# A helical minibinder against a ricin B lectin domain

The starting design was an 85-residue minibinder that laid its first and third helices across a largely loop-built surface of its target, a ricin B lectin domain-containing protein from Streptomyces.

Target sequence: MVASGFVWALSCTPANATAVAGSWGVYAGPKACLDYRADWGVYVTGCNGSTYQTWYFDPDVPKTALRQRASGLCLTVRSGGPVMRACNASDPAAFWHVAGPNLAINNDYYPFNCLGRQTNDRVNLAICTGGESQVWYMWP

Starting binder: DRSISDYYRFMTDVVNDFYHKNKKKVSNAKEFVEEMEKSVIERAEKSLSKEEREIVESLFDAVKENFIKILEYFIRKYGGFFKKR

Predicted structure:
């Protein structure tokens, strides 16, 4: 009789196995994609396929981080608006629902608040209205 | 003078407070949103003029069905969503 190993203790979970990478295009107005630059904040601009417009997320889980490839930061809600912060698995304000109604992106801590394109192309977090400024498409 | 965005911010504060205080009790999305609406109206009656309250009521009515859809989706799709956080 030999001692059995504890295989369950060695199952350290790495990054999400089903995560995908893509751009988030907003439906309303001229074609534009979700972007972040440190000196501009969170905004939309013409879809360009850059690492600034490439987001990692998992569409198959109840809530997902939205991590930007260029910065390695995660979309997070602070002071009522979207900002980029170090990814924090314990912060529900850093998690989003992307498979819900109206193709909206709802925050996990503020589930009735959705990402939206403003007329000045900044992105806000506001009451989910179902309006086209809050409709997002994923572009591979 | 307040703008439409100020009224949405007022609503956001009341809606989120209600949600976090009551989310573990949700079992019916329509009933939950109806109670949330009452909370918004009660806060508006205490904090706003009659004319402003009527604006907030109208704005909530415009989003009420969308809120119900959001909650129905979360209850159905993710099970126990409100029980976890």

The target's F112 sat at the centre, surrounded by the binder's V15, Y19, M36, F67, I70 and L71. On one side, binder Y8, V63 and F67 covered target I127. On the other, helix 3 ran past target P101 towards H97 and P62.

All structures and changes in binding described here were computed, not measured. Each round made two swaps in the incumbent, the best design up to that point.

## The rim at target P101 and N113

Round 1 combined T12S and Y73D. Binder T12 had only grazed target N113 and I127, while Y73 lay along target A99, G100 and P101, hydrogen bonding to the A99 backbone. Predicted affinity was higher, and both swaps entered the incumbent.

S12 rested against target I127, and both it and binder N16 now hydrogen bonded to target N113. D73 kept only the P101 contact, and binder Y78 replaced F81 against target H97. The new bonds may explain the gain, though neither swap was tested alone.

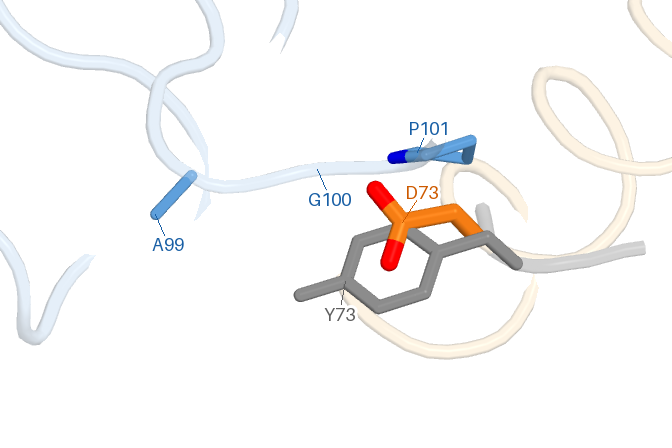
Y73D beside target A99, G100 and P101, with the old side chain gray, the new one orange and target residues blue. Throughout, dashed lines are the polar contacts of just the one model drawn; the discussion ignores those that don't recur across predictions.

Round 2 tried Y8D and N16D. The binder's Y8 had covered target I127 and T129, and N16 had touched target Y110 while bonding to N113. The modelled interface deteriorated, so the incumbent stayed. D16 preserved both contacts, but D8 hardly reached I127. Lost aromatic packing was a plausible cause, as was the cost of partly shielding new charges from water.

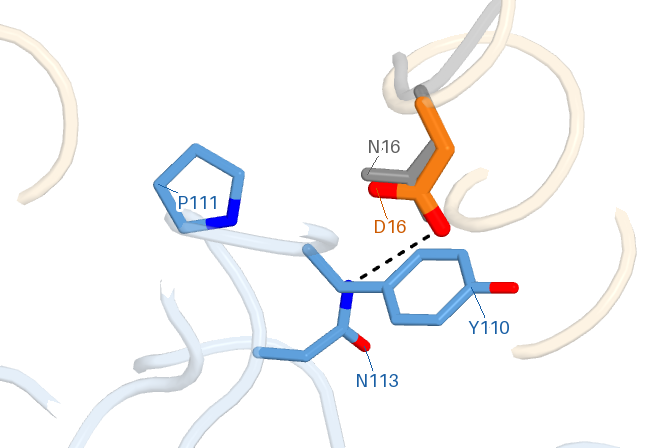
N16D with target Y110, P111 and N113.

## The target loop from Y109 to F112

In round 3, Y19A replaced a ring lying on target P111 and F112, and K77H replaced a lysine that skimmed target P62, H97 and V98. Predicted affinity was far lower. A19 scarcely met F112, and H77 had no lasting partner. Binder F81 and F82 picked up contacts with this loop, but apparently could not make up for the tyrosine.

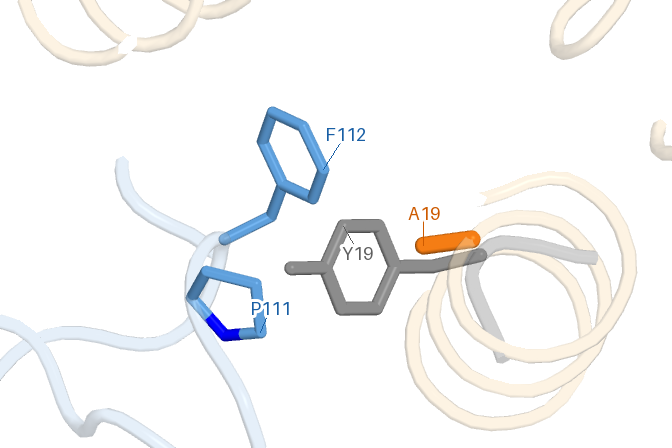
Y19A with target P111 and F112.

Round 4 paired Y19F, at the same ring, with H20N. Binder H20 had leaned on target Y109 and hydrogen bonded to its backbone. The pair lowered predicted affinity. Both new residues kept the old contacts, and binder K77 even gained a bond to target H97, so the contacts did not explain the loss.

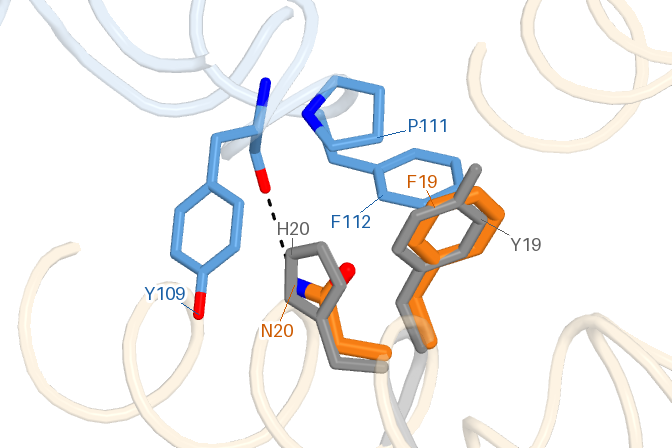
Y19F and H20N near target Y109, P111 and F112, with the old binder superimposed on the new pose.

## Helix 3 and the polar contacts around the core

Round 5 brought I70V and Y78R. Binder I70 had sat against target F112 and C128, while Y78 touched target P62 and H97 and hydrogen bonded to D108. The modelled interface deteriorated. V70, one carbon shorter, no longer reached C128. R78 formed a salt bridge with D108 but gave up the ring's packing and brought its positive charge near target K63. Either swap could have been responsible.

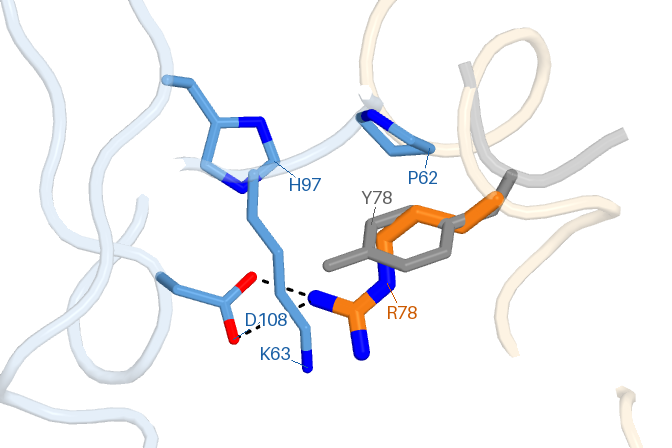
Y78R among target P62, K63, H97 and D108.

Round 6 made S12K, at the serine contacting target N113 and I127, and F74W, at a ring resting on target H97 and P111. Predicted affinity was essentially unchanged, and the incumbent was retained. K12 lay along N113 and bonded to the backbones of target G80 and L125, while W74 touched H97 and D108. Binder V63 lost target I127. Gains and losses may have cancelled.

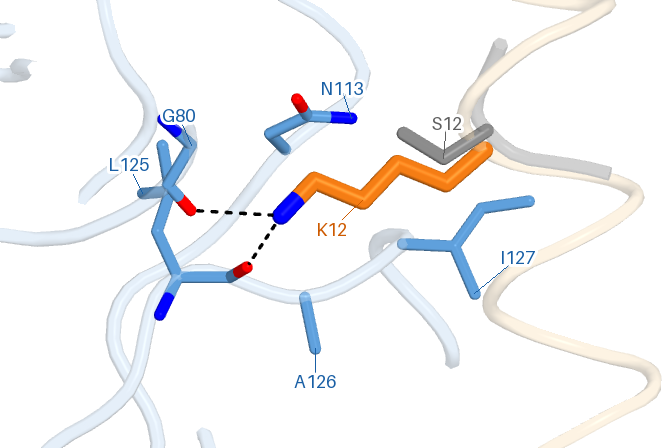
S12K with target G80, N113, L125, A126 and I127.

Two asparagines changed in round 7, through N16S and N66S. Binder N16 had bonded to target N113, and N66 to target N102 and the C128 backbone. Predicted affinity came out much lower. S16 still touched target Y110 but lost its bond, and S66 made only glancing contacts. Serine was probably too short to bridge these gaps reliably.

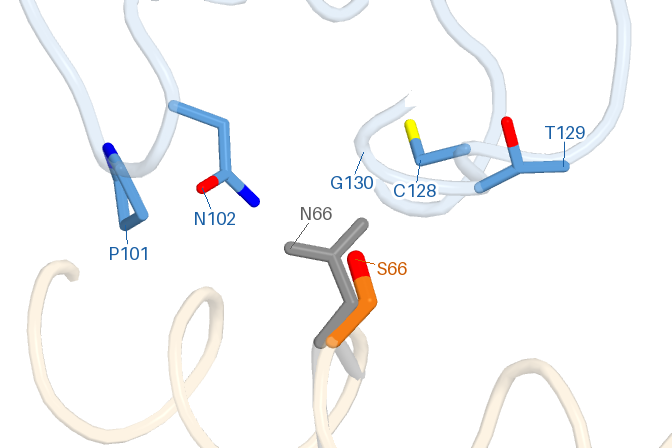
N66S with target P101, N102, C128, T129 and G130.

Round 8 joined Y19F, over target P111 and F112, to N66Y, at the asparagine bonded to target N102 and C128. The modelled interface held about level, and neither swap was kept. F19 packed as before. Y66 bonded to the target's P101 backbone and spread across P101, N102 and C128 through G130, perhaps making up in surface coverage for the original bonds.

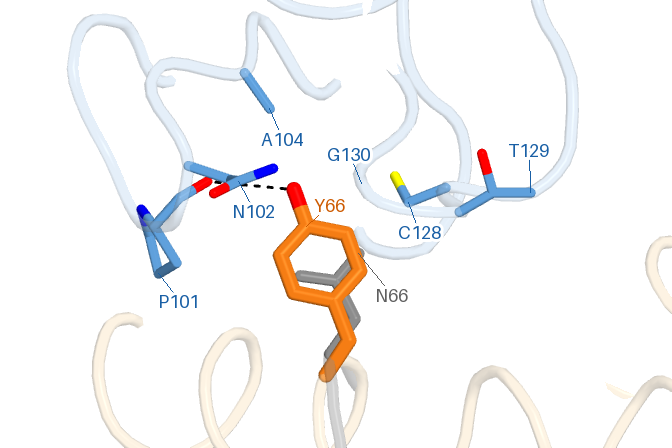
N66Y with target P101, N102, A104, C128, T129 and G130.

## The core around target F112 and I127

Round 9 tested Y19R and F74Y. Both original rings had touched target P111, with Y19 also on F112 and F74 on H97. The modelled interface deteriorated sharply, and the binder shifted position. Y74 kept H97 and bonded to target N106, but R19 left F112 and merely brushed the neighbouring loop residues. A flexible, charged side chain was likely a poor cover for this hydrophobic patch.

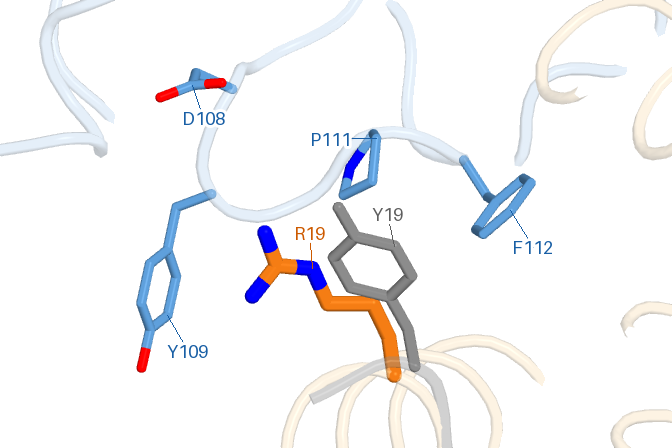
Y19R with target D108, Y109, P111 and F112.

In round 10, I70A changed the isoleucine against target F112 and C128, and K77V the lysine loosely adjoining target P62, H97 and V98. The result was far lower predicted affinity. V77 settled against P62, but A70 lost both of the isoleucine's partners, and binder N66 lost its bond to C128. Alanine probably left a hollow in the core.

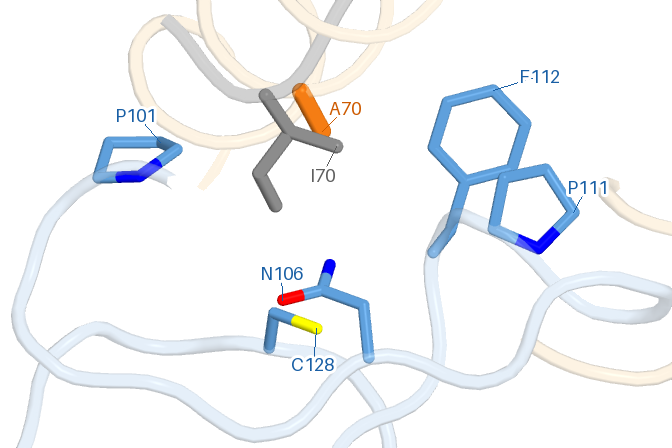
I70A with target P101, N106, P111, F112 and C128.

Round 11 introduced F67W and D73E. Binder F67 had bridged target F112 and I127, and D73 had touched target P101. Predicted affinity fell steeply. Both replacements kept those contacts, and W67 added a bond to the target's C128 backbone. However, binder S12 and V63 came away from I127, and Y19 from F112, suggesting that the larger ring crowded its neighbours off the target.

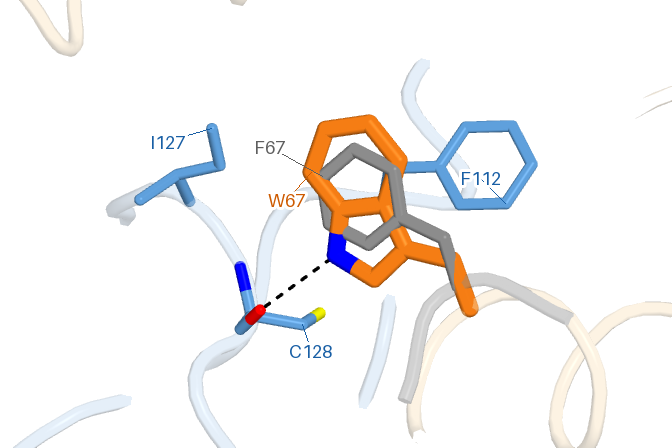
F67W with target F112, I127 and C128.

Round 12 applied Y8F and V63G to two residues that both lay on target I127 and T129. The modelled interface deteriorated. F8 retained both partners, whereas G63 held neither, and binder S12 also lost I127. Glycine seemed the likelier cause, since it offers no side chain and tends to destabilize helices.

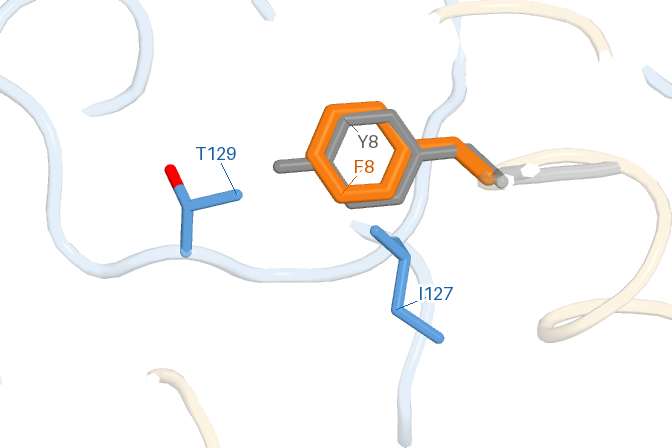
Y8F with target I127 and T129.

Round 13 combined Y8K, at the ring on target I127 and T129, with N66S, at the asparagine linking target N102 and C128. Predicted affinity was lower. K8 kept only I127, and S66 bonded only to N102, so each lost contact may have mattered. The drop was milder than with N66S in round 7, hinting that N16S had contributed there.

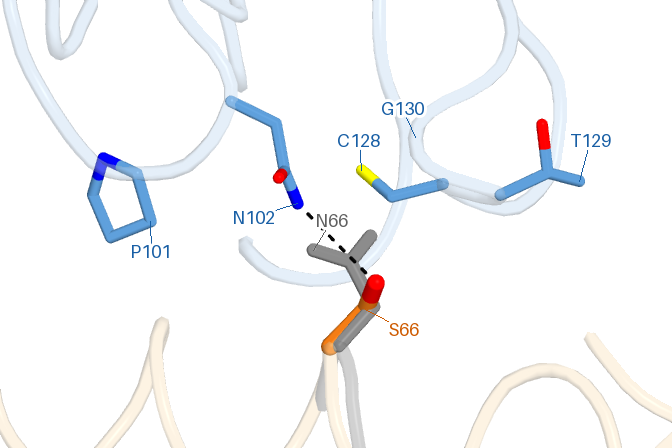
N66S beside target P101, N102 and C128 through G130.

The swaps in round 14 were N16I and I70V. Binder N16 had contacted target Y110 and N113, and I70 target F112 and C128. The modelled interface deteriorated greatly. I16 stayed on Y110, but its side chain could not hydrogen bond to N113, and V70 again fell short of C128. Since the I70V pairing in round 5 cost less, the missing bond probably added to the damage.

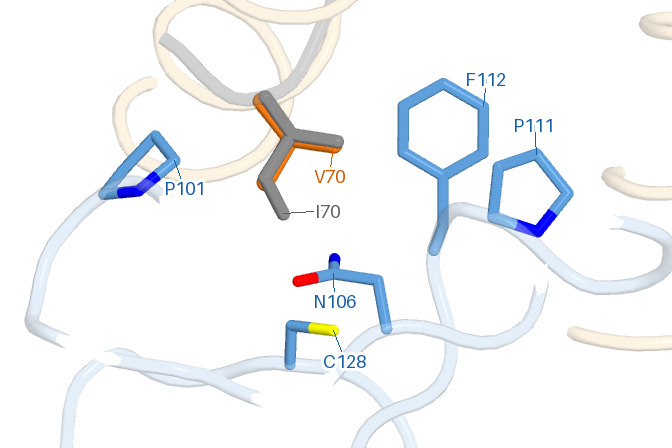
I70V with target P101, N106, P111, F112 and C128.

## Helix 3 near target H97

Round 15 made F74M and F81K. Binder F74 had rested on target H97 and P111, while F81, in the tail, had no persistent target contact. The modelled interface improved, and this design became the incumbent.

M74 touched the same two residues, and K81 remained free of the target, so these contacts offered no clear explanation. Flexible methionine may have fitted better, or lysine may have suited an exposed position, but the two effects could not be separated.

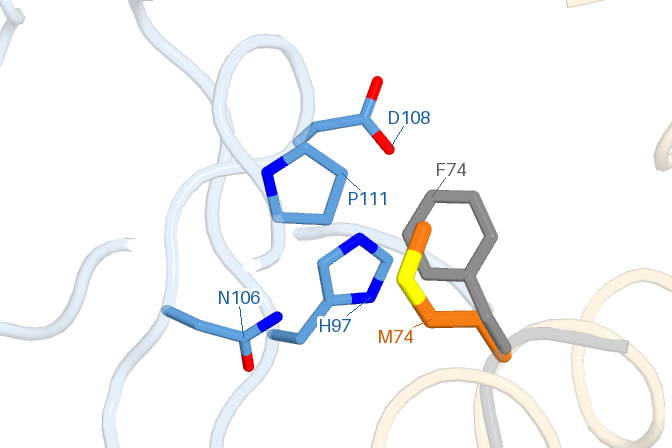
F74M with target H97, N106, D108 and P111.

Round 16 tried F67W and Y78W on the new incumbent. There, binder F67 touched target F112, I127 and C128, and Y78 lay on target P62 and H97 while bonding to D108. Predicted affinity was lower, and both swaps were dropped.

W78 kept just a faint contact with P62. W67 again bonded to the C128 backbone, while binder S12, N16 and Y19 lost their respective contacts with target I127, N113 and F112. As in round 11, tryptophan appeared to gain a bond at the expense of helix 1.

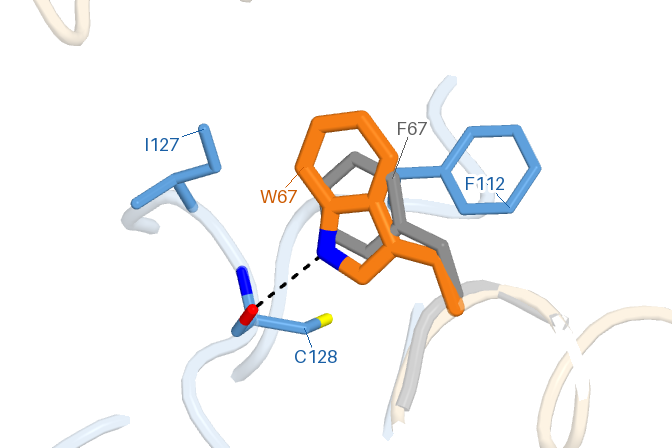
F67W beside target F112, I127 and C128.

## What this target wants from a binder

The best design came from round 15 and carried T12S, Y73D, F74M and F81K. Its predicted affinity was higher than the starting design's, and its interface was modelled with confidence.

Final binder: DRSISDYYRFMSDVVNDFYHKNKKKVSNAKEFVEEMEKSVIERAEKSLSKEEREIVESLFDAVKENFIKILEDMIRKYGGKFKKR

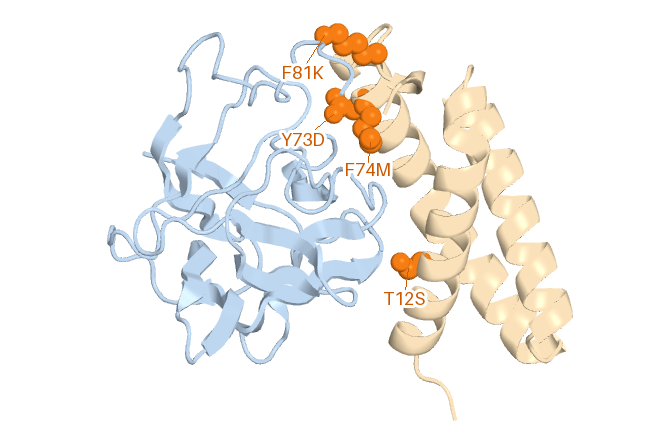
The final complex, with the target pale blue, the binder pale orange and side chains that differ from the start as orange spheres.

The predictions favored a closely fitted hydrophobic cover over target P111, F112 and I127. On the binder, that meant aromatic rings at 8 and 19, valine at 63, phenylalanine at 67 and an isoleucine at 70 long enough to reach target C128. Binder V15, M36 and L71 completed the cover but were never varied.

Around that core, they favored polar groups with suitable reach: binder S12 and N16 for target N113, H20 for the target's Y109 backbone, N66 for target N102 and C128, and Y78 for target D108. Lysine at 12 and tyrosine at 66 were tolerated in pairs that made alternative contacts, and methionine served at 74. Because swaps always came two at a time, these individual preferences remain inferences.

The predictions argued against shrinking the core side chains, placing charges at binder positions 8, 16, 19 or 78, shortening the bonding asparagines to serine, and enlarging position 67 to tryptophan. An added hydrogen bond or salt bridge did not raise predicted affinity when core packing was lost along with it.